User: The target is a bacterial HipA N-terminal subdomain 1 domain-containing protein: MLKHFKKLFSKSNDDSEIEIHLPADAKATFELKIDKVVIGKLVCEEGEWKFMYTDEFKELRNQYNHIAGFSNLDKVYSNDTLWPFFQTRIPGLKQPAVKEILKKEKINETNELELLKRFGKKTISNPYELDLV

The starting design is a 74-residue minibinder: LSAEAKYYLENVKRTFESIVRFAEVLYGKVEKITRKGDYKKLYKTVKMYGDEIAELIENFIGYAEKFKAALEAS

A model of the two together, with the target as the first chain:
């Protein structure tokens, strides 16, 4: 039992020598969508991420659960790194296929915005798509 | 299975996958933070991931309950 947990964890999180951060000069806007409806905006500027729901989502709240970690529909959330909901869209950077992509496309593996742009659009874990505006 | 039951079952699977992925990422972050001795960052990281994992578990159970209800209705 314990060895299966160790194998699972070591496989997905072996990035111990890579420090990911949001550069202070990074600027971007993403739209979080479900079924083509824009339900949230994720913005980075001045060294921080901000997330907020759209008015459209607030009108649809009985149809969709709030996103884990973002229970207050009226709050502008702020953090200097991506929250888990967004961060987990970035794959383990030590995987050979991922390393090849980073090298070929000249993506800075420490740059949280570049990583989110390249890998963040879809995940198998939820139906939300994250589109760069 | 009915369309409703399929929907809730799919979300049971998806929320479980999210829980596992979040725990995997948290484990790696805690390993790194403790190795560096950056204990100021430890609490913030554990709190942020732990709070979201707790919500995902609540959603997981809720979807399982709705799946059960959808099976009983059909």

How does it sit?

Expert: All structures and effects on binding described here come from computation, not experiment. On the binder's first helix, Arg14 and Ser18 meet the target loop around Ser125, while Arg21, Phe22 and Val25 gather at target Thr88. The second helix covers target Pro84 and Ala68. Binder Lys36 and Lys44 form salt bridges with target Glu19 and Asp80, respectively.

User: Binder Phe22 rests against target Pro84, Phe85 and Thr88. Would you keep Phe22Leu or drop it?

Expert: Either way; predicted binding hardly shifts, so the starting design remains the incumbent, the best so far. Leucine retains target Pro84 and Thr88 but loses Phe85, suggesting the ring is dispensable.

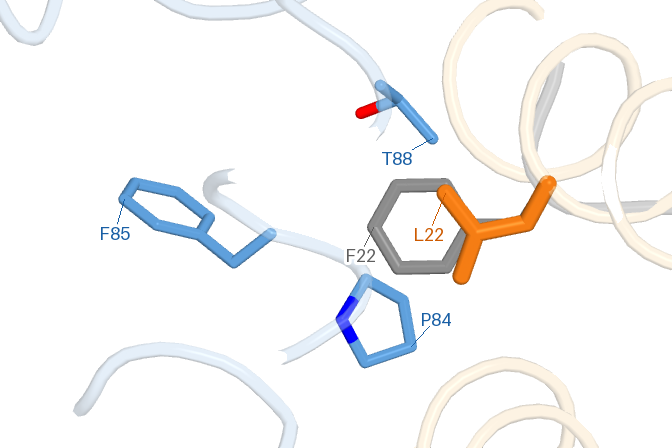
Phe22Leu beside target Pro84, Phe85 and Thr88, with the old side chain gray, the new one orange and target residues blue. These views use one predicted model apiece and draw its polar contacts as dashes; the text goes by what most predictions agree on, which may be fewer bonds.

User: Binder Ser18 hydrogen-bonds to the backbone of target Ser125. Would Ser18His be preferred over the incumbent?

Expert: No, the incumbent is predicted to bind better. The mutant cannot be placed reliably, but histidine may be too bulky to replace a small hydroxyl so near the backbone.

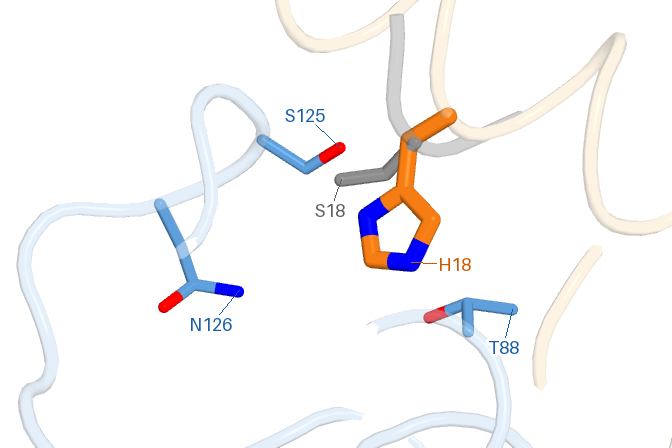
Ser18His with target Thr88, Ser125 and Asn126.

User: On the first helix, Glu17 grazes target Ile124 and Ser125, Val25 touches target Thr88, and Lys32 hydrogen-bonds to the backbone of target Ile18. Is binding lost with Glu17Leu, Val25Leu and Lys32Leu?

Expert: No, predicted binding is gained, and this mutant becomes the incumbent. Leu17 settles against target Ile124 and Ser125, Leu25 against target Gln87 and Thr88, and Leu32 against target Glu19. Added nonpolar packing may outweigh the backbone hydrogen bonds lost at binder positions 21, 32 and 52, though no substitution can be credited alone.

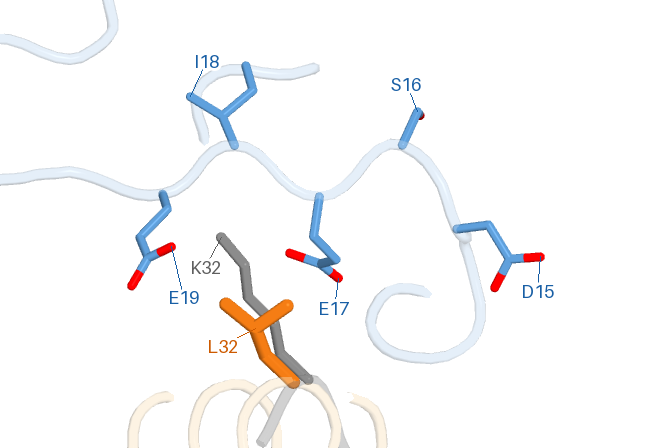
Lys32Leu beside target Asp15 through Glu19.

User: Binder Leu25 touches target Gln87 and Thr88, while Glu52, on the second helix, meets target Ala68, Gly69 and Pro84. Does Leu25Val with Glu52Tyr improve binding, or is it a liability?

Expert: It's a severe predicted liability. No dependable bound arrangement emerges, so contacts cannot show which substitution is responsible.

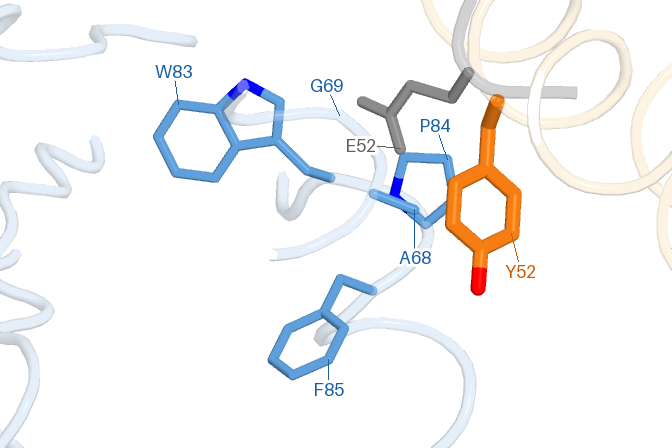
Glu52Tyr with target Ala68, Gly69 and Trp83 through Phe85.

User: Binder Glu31 brushes target Ser12, and binder Asn59 brushes target Asn65. Would you keep Glu31Gln with Asn59Thr?

Expert: Computed binding is about equal either way, so the incumbent stays. Gln31 has no stable partner, Thr59 still brushes target Asn65, and binder Arg21 trades its hydrogen bond to target Thr88 for contact with Ile124. Both substituted positions seem peripheral.

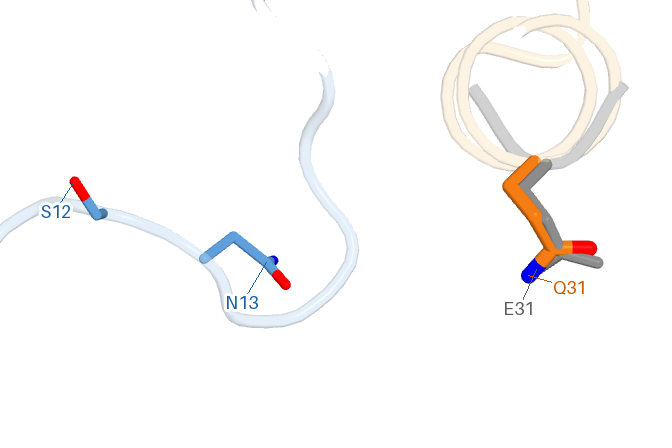
Glu31Gln near target Ser12 and Asn13.

User: Ile33, on the first helix, makes no lasting target contact. Would Ile33Tyr be preferred?

Expert: Yes, it is predicted to bind better and is carried forward. Tyrosine only grazes target Glu19, which does little to explain the gain.

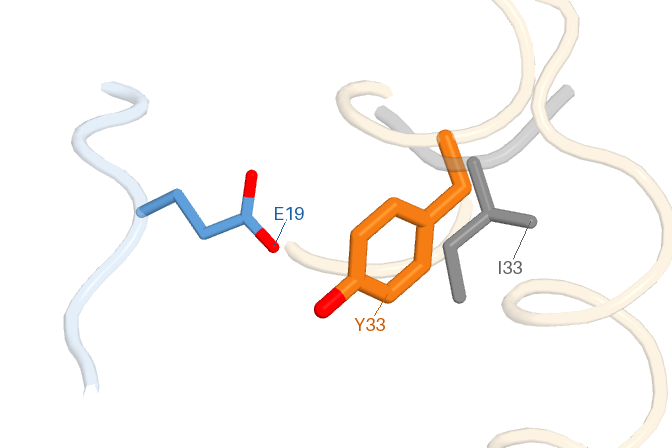
Ile33Tyr near target Glu19.

User: Binder Arg14 lies against target Ser125 and Pro127. Is binding lost with Arg14Tyr?

Expert: No, modelled binding rises, giving a new incumbent. Tyrosine retains those partners and adds target Asn126, although binder Leu17 loses target Ile124. A flat ring probably fits this proline-containing loop better than a flexible, charged chain.

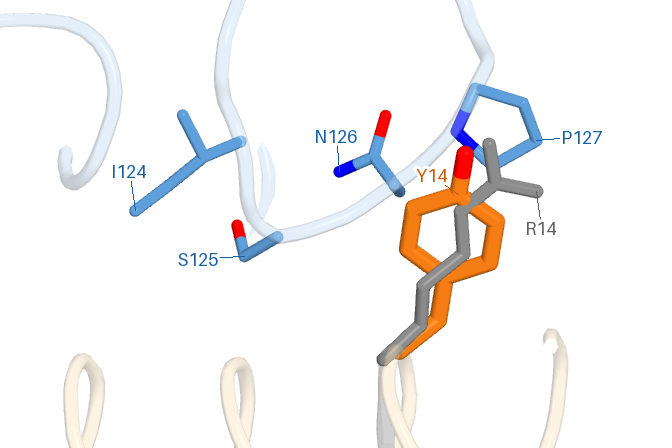
Arg14Tyr beside target Ile124 through Pro127.

User: Binder Lys44 forms a salt bridge with target Asp80, while binder Ala23 and Ser74 lack steady partners. Do Ala23Ser, Lys44Arg and Ser74Glu together help or hurt?

Expert: Neither; they are predicted to be neutral and are left behind. Arg44 keeps the bridge and hydrogen-bonds to target Asn79, Ser23 skims target Phe9, and Glu74 stays unengaged. Either positive side chain appears to serve at 44.

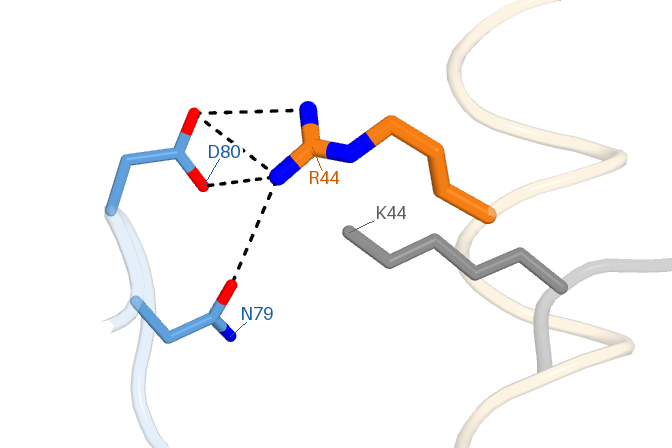
Lys44Arg with target Asn79 and Asp80.

User: Binder Glu52 now touches target Gly69 and Pro84. Would you keep or drop Glu52Tyr alone?

Expert: Drop it; predicted binding suffers badly. Tyrosine holds those contacts and reaches target Trp83, but binder Met48 loses that tryptophan. The large ring may crowd the site.

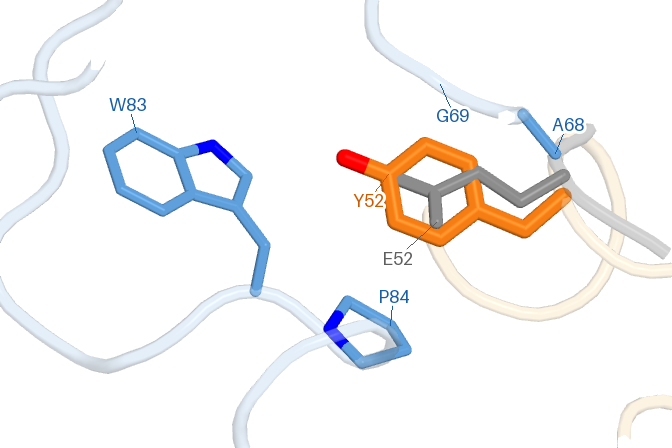
Glu52Tyr with target Ala68, Gly69, Trp83 and Pro84.

User: Binder Leu25 leans on target Gln87 and Thr88. Would Leu25Glu be preferred over the incumbent?

Expert: No; neither is expected to bind better, so leucine stays. Glutamate touches the same residues while neighboring contacts rearrange, with binder Arg21 losing its packing against target Thr88. This polar patch apparently tolerates a charge.

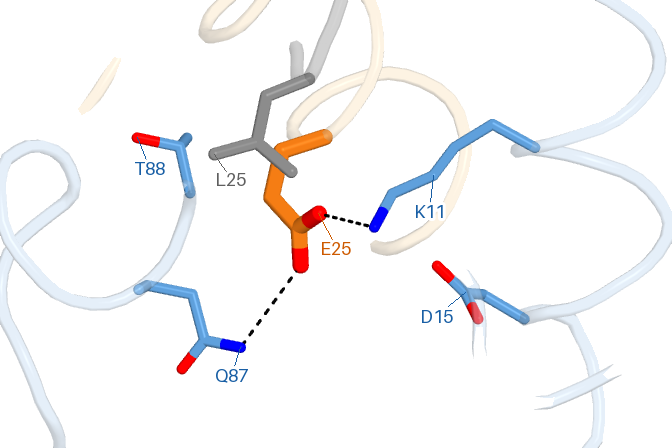
Leu25Glu with target Lys11, Asp15, Gln87 and Thr88.

User: Binder Glu52 meets target Gly69 and Pro84. Binder Glu55 touches target Ala68 and hydrogen-bonds to target His66 and the Gly69 backbone. Is binding lost with Glu52Lys plus Glu55His?

Expert: Yes, predicted binding declines sharply, and the mutant has no reliable placement. A long, positive chain at 52 or disrupted hydrogen bonding at 55 could be responsible.

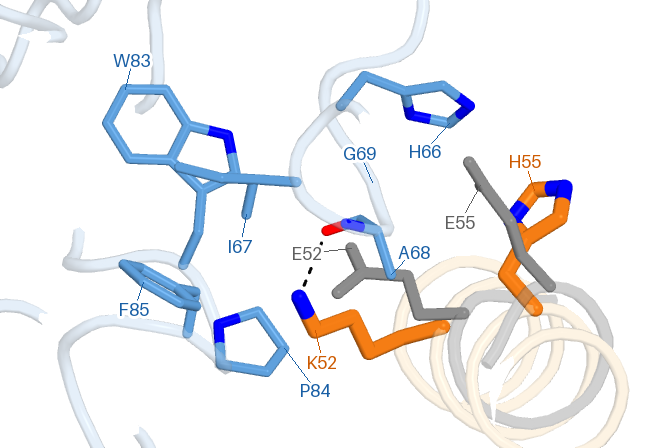
Glu52Lys and Glu55His with target His66 through Gly69 and Trp83 through Phe85.

User: Binder Leu25 still contacts target Gln87 and Thr88, and binder Glu31 has no steady partner. Does Leu25Val with Glu31Lys improve binding, or is it a liability?

Expert: It improves computed binding, and both are carried forward. Val25 keeps only target Thr88, and Lys31 brushes target Asp15 and Glu17. Binder Arg21 regains its backbone bond to target Ile90, while binder Lys29 and Glu52 gain packing against target Gln87 and Ala68, respectively. Positive charge may suit that acidic stretch, though its effect isn't isolated.

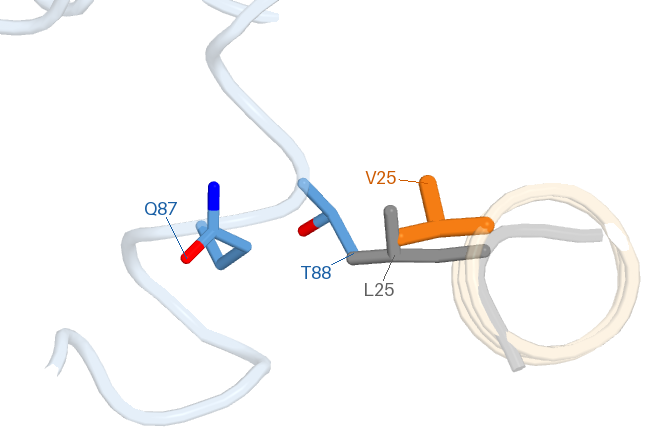
Leu25Val with target Gln87 and Thr88.

User: Binder Phe22 covers target Pro84, Phe85 and Thr88, and binder Glu52 meets target Ala68, Gly69 and Pro84. Would you keep or drop Phe22Gly with Glu52Val?

Expert: Keep it; predicted binding improves, making it the incumbent. Gly22 scarcely reaches target Thr88, Val52 sits against target Ala68 and Pro84, and binder Leu17 recovers target Ile124. Compact valine plausibly suits this nonpolar patch better than glutamate, but either substitution could contribute.

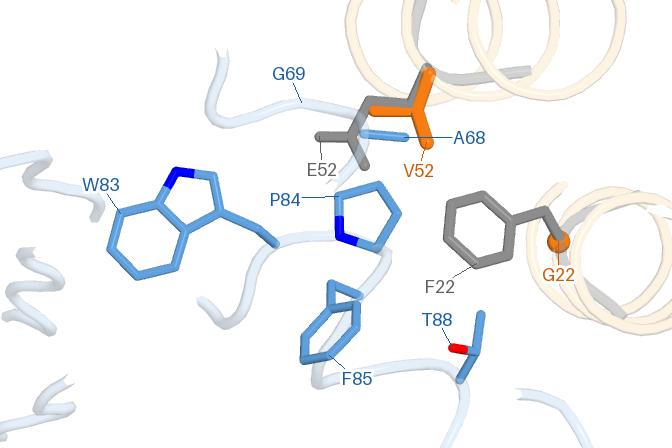
Glu52Val and Phe22Gly with target Ala68, Pro84, Phe85 and Thr88.

User: Asn59, on the second helix, now lacks a stable contact. Would Asn59Lys be preferred?

Expert: No; modelled binding is similar, so asparagine stays. Lysine hydrogen-bonds to the backbone of target His66 and touches Ala68, perhaps only repaying the cost of restraining a flexible chain.

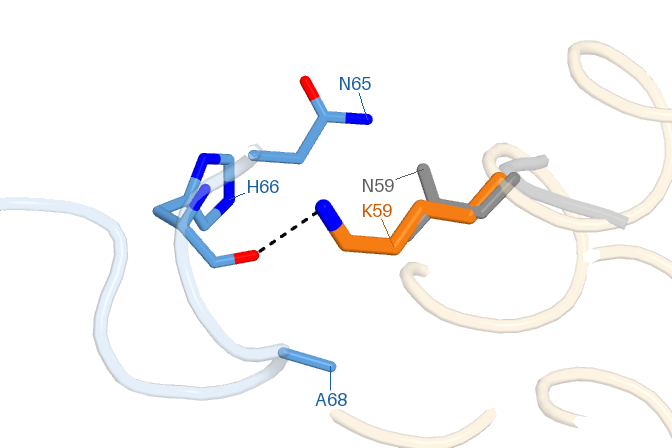
Asn59Lys with target Asn65, His66 and Ala68.

User: Binder Tyr14 spans target Ile124 through Pro127, Ser18 bonds to the backbone of target Ser125, and Tyr49 rests on target Pro84. Is binding lost with Tyr14Leu, Ser18His and Tyr49Met?

Expert: Yes, predicted binding falls steeply. Leu14 retains only target Ser125, His18 exchanges the hydrogen bond for contact with target Phe85, and Met49 stays on target Pro84. Binder Lys41 also loses its salt bridge to target Glu19. A loosened hold on the loop would fit the earlier single substitutions at 14 and 18.

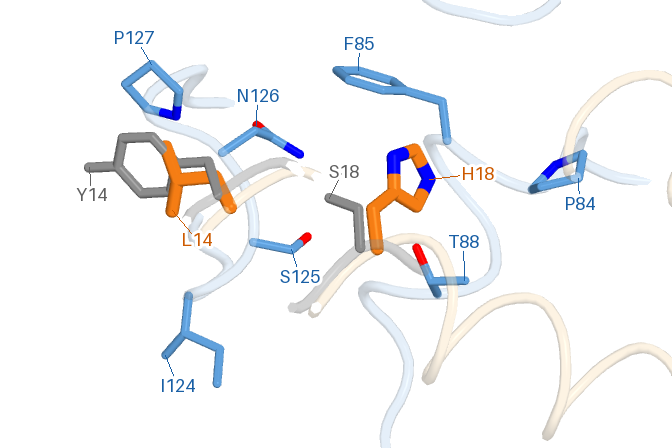
Tyr14Leu and Ser18His with target Phe85 and Ile124 through Pro127.

User: Binder Lys44 hydrogen-bonds to target Asn79 and pairs with Asp80, while binder Tyr49 touches target Pro84. Does Lys44Gln with Tyr49Ile help, or is it a liability?

Expert: It's a predicted liability. Ile49 still touches target Pro84, but Gln44 disengages and binder Met48 loses target Trp83. The missing salt bridge is a plausible cause, though isoleucine may share the blame.

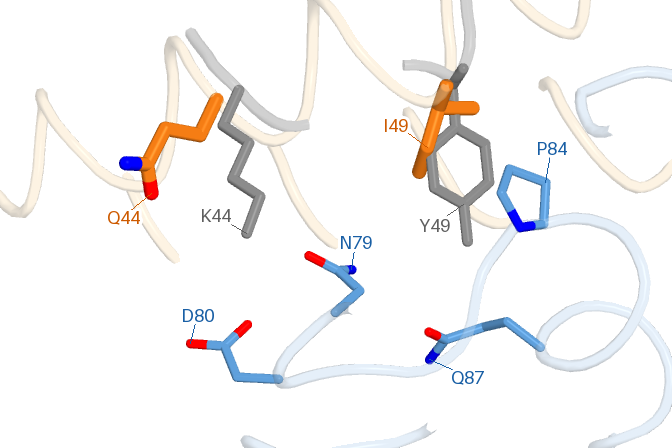
Tyr49Ile and Lys44Gln with target Asn79, Asp80, Pro84 and Gln87.

User: Binder Arg35 pairs with target Asp14 and hydrogen-bonds to Ser16, and binder Glu55 engages target His66, Ala68 and Gly69. Would you keep Arg35Tyr with Glu55Gln?

Expert: It makes little difference to predicted binding, and the incumbent stands. Tyr35 has no steady partner, and Gln55 keeps only target Ala68. The lost polar contacts may be worth little because water competes for them.

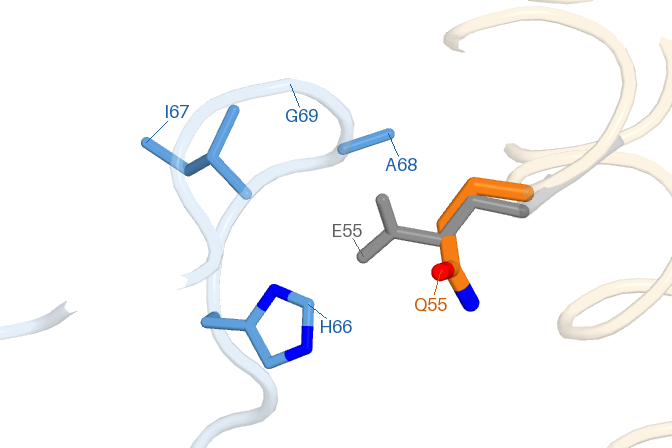
Glu55Gln beside target His66 through Gly69.

User: Which design ranks best overall?

Expert: The one carrying Arg14Tyr, Glu17Leu, Phe22Gly, Glu31Lys, Lys32Leu, Ile33Tyr and Glu52Val, which is predicted to bind far better than the start.

Its sequence is: LSAEAKYYLENVKYTFLSIVRGAEVLYGKVKLYTRKGDYKKLYKTVKMYGDVIAELIENFIGYAEKFKAALEAS

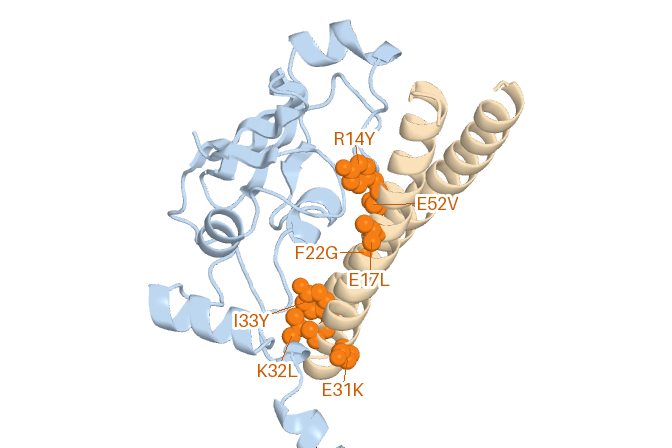
The final complex, with the target pale blue, the binder pale orange and side chains that differ from the start as orange spheres.

User: What does this target want from a binder?

Expert: Along target Ile124 through Pro127, the predictions favor tyrosine at binder position 14, a small hydrogen-bonding serine at 18 and probably leucine at 17. Tyrosine at 33 is also favored, for unclear reasons.

Combined substitutions suggest a compact nonpolar residue at 52, between target Ala68 and Pro84, and positive charges at 44 and 31, facing acidic target residues. Binder Arg21 and Met48 hold target Thr88 and Trp83, respectively, though neither is varied. Binder positions 22, 25 and 59 appear tolerant.

The predictions argue against histidine at 18 and tyrosine at 52 and, less certainly, against lysine at 52 or removing the charge at 44.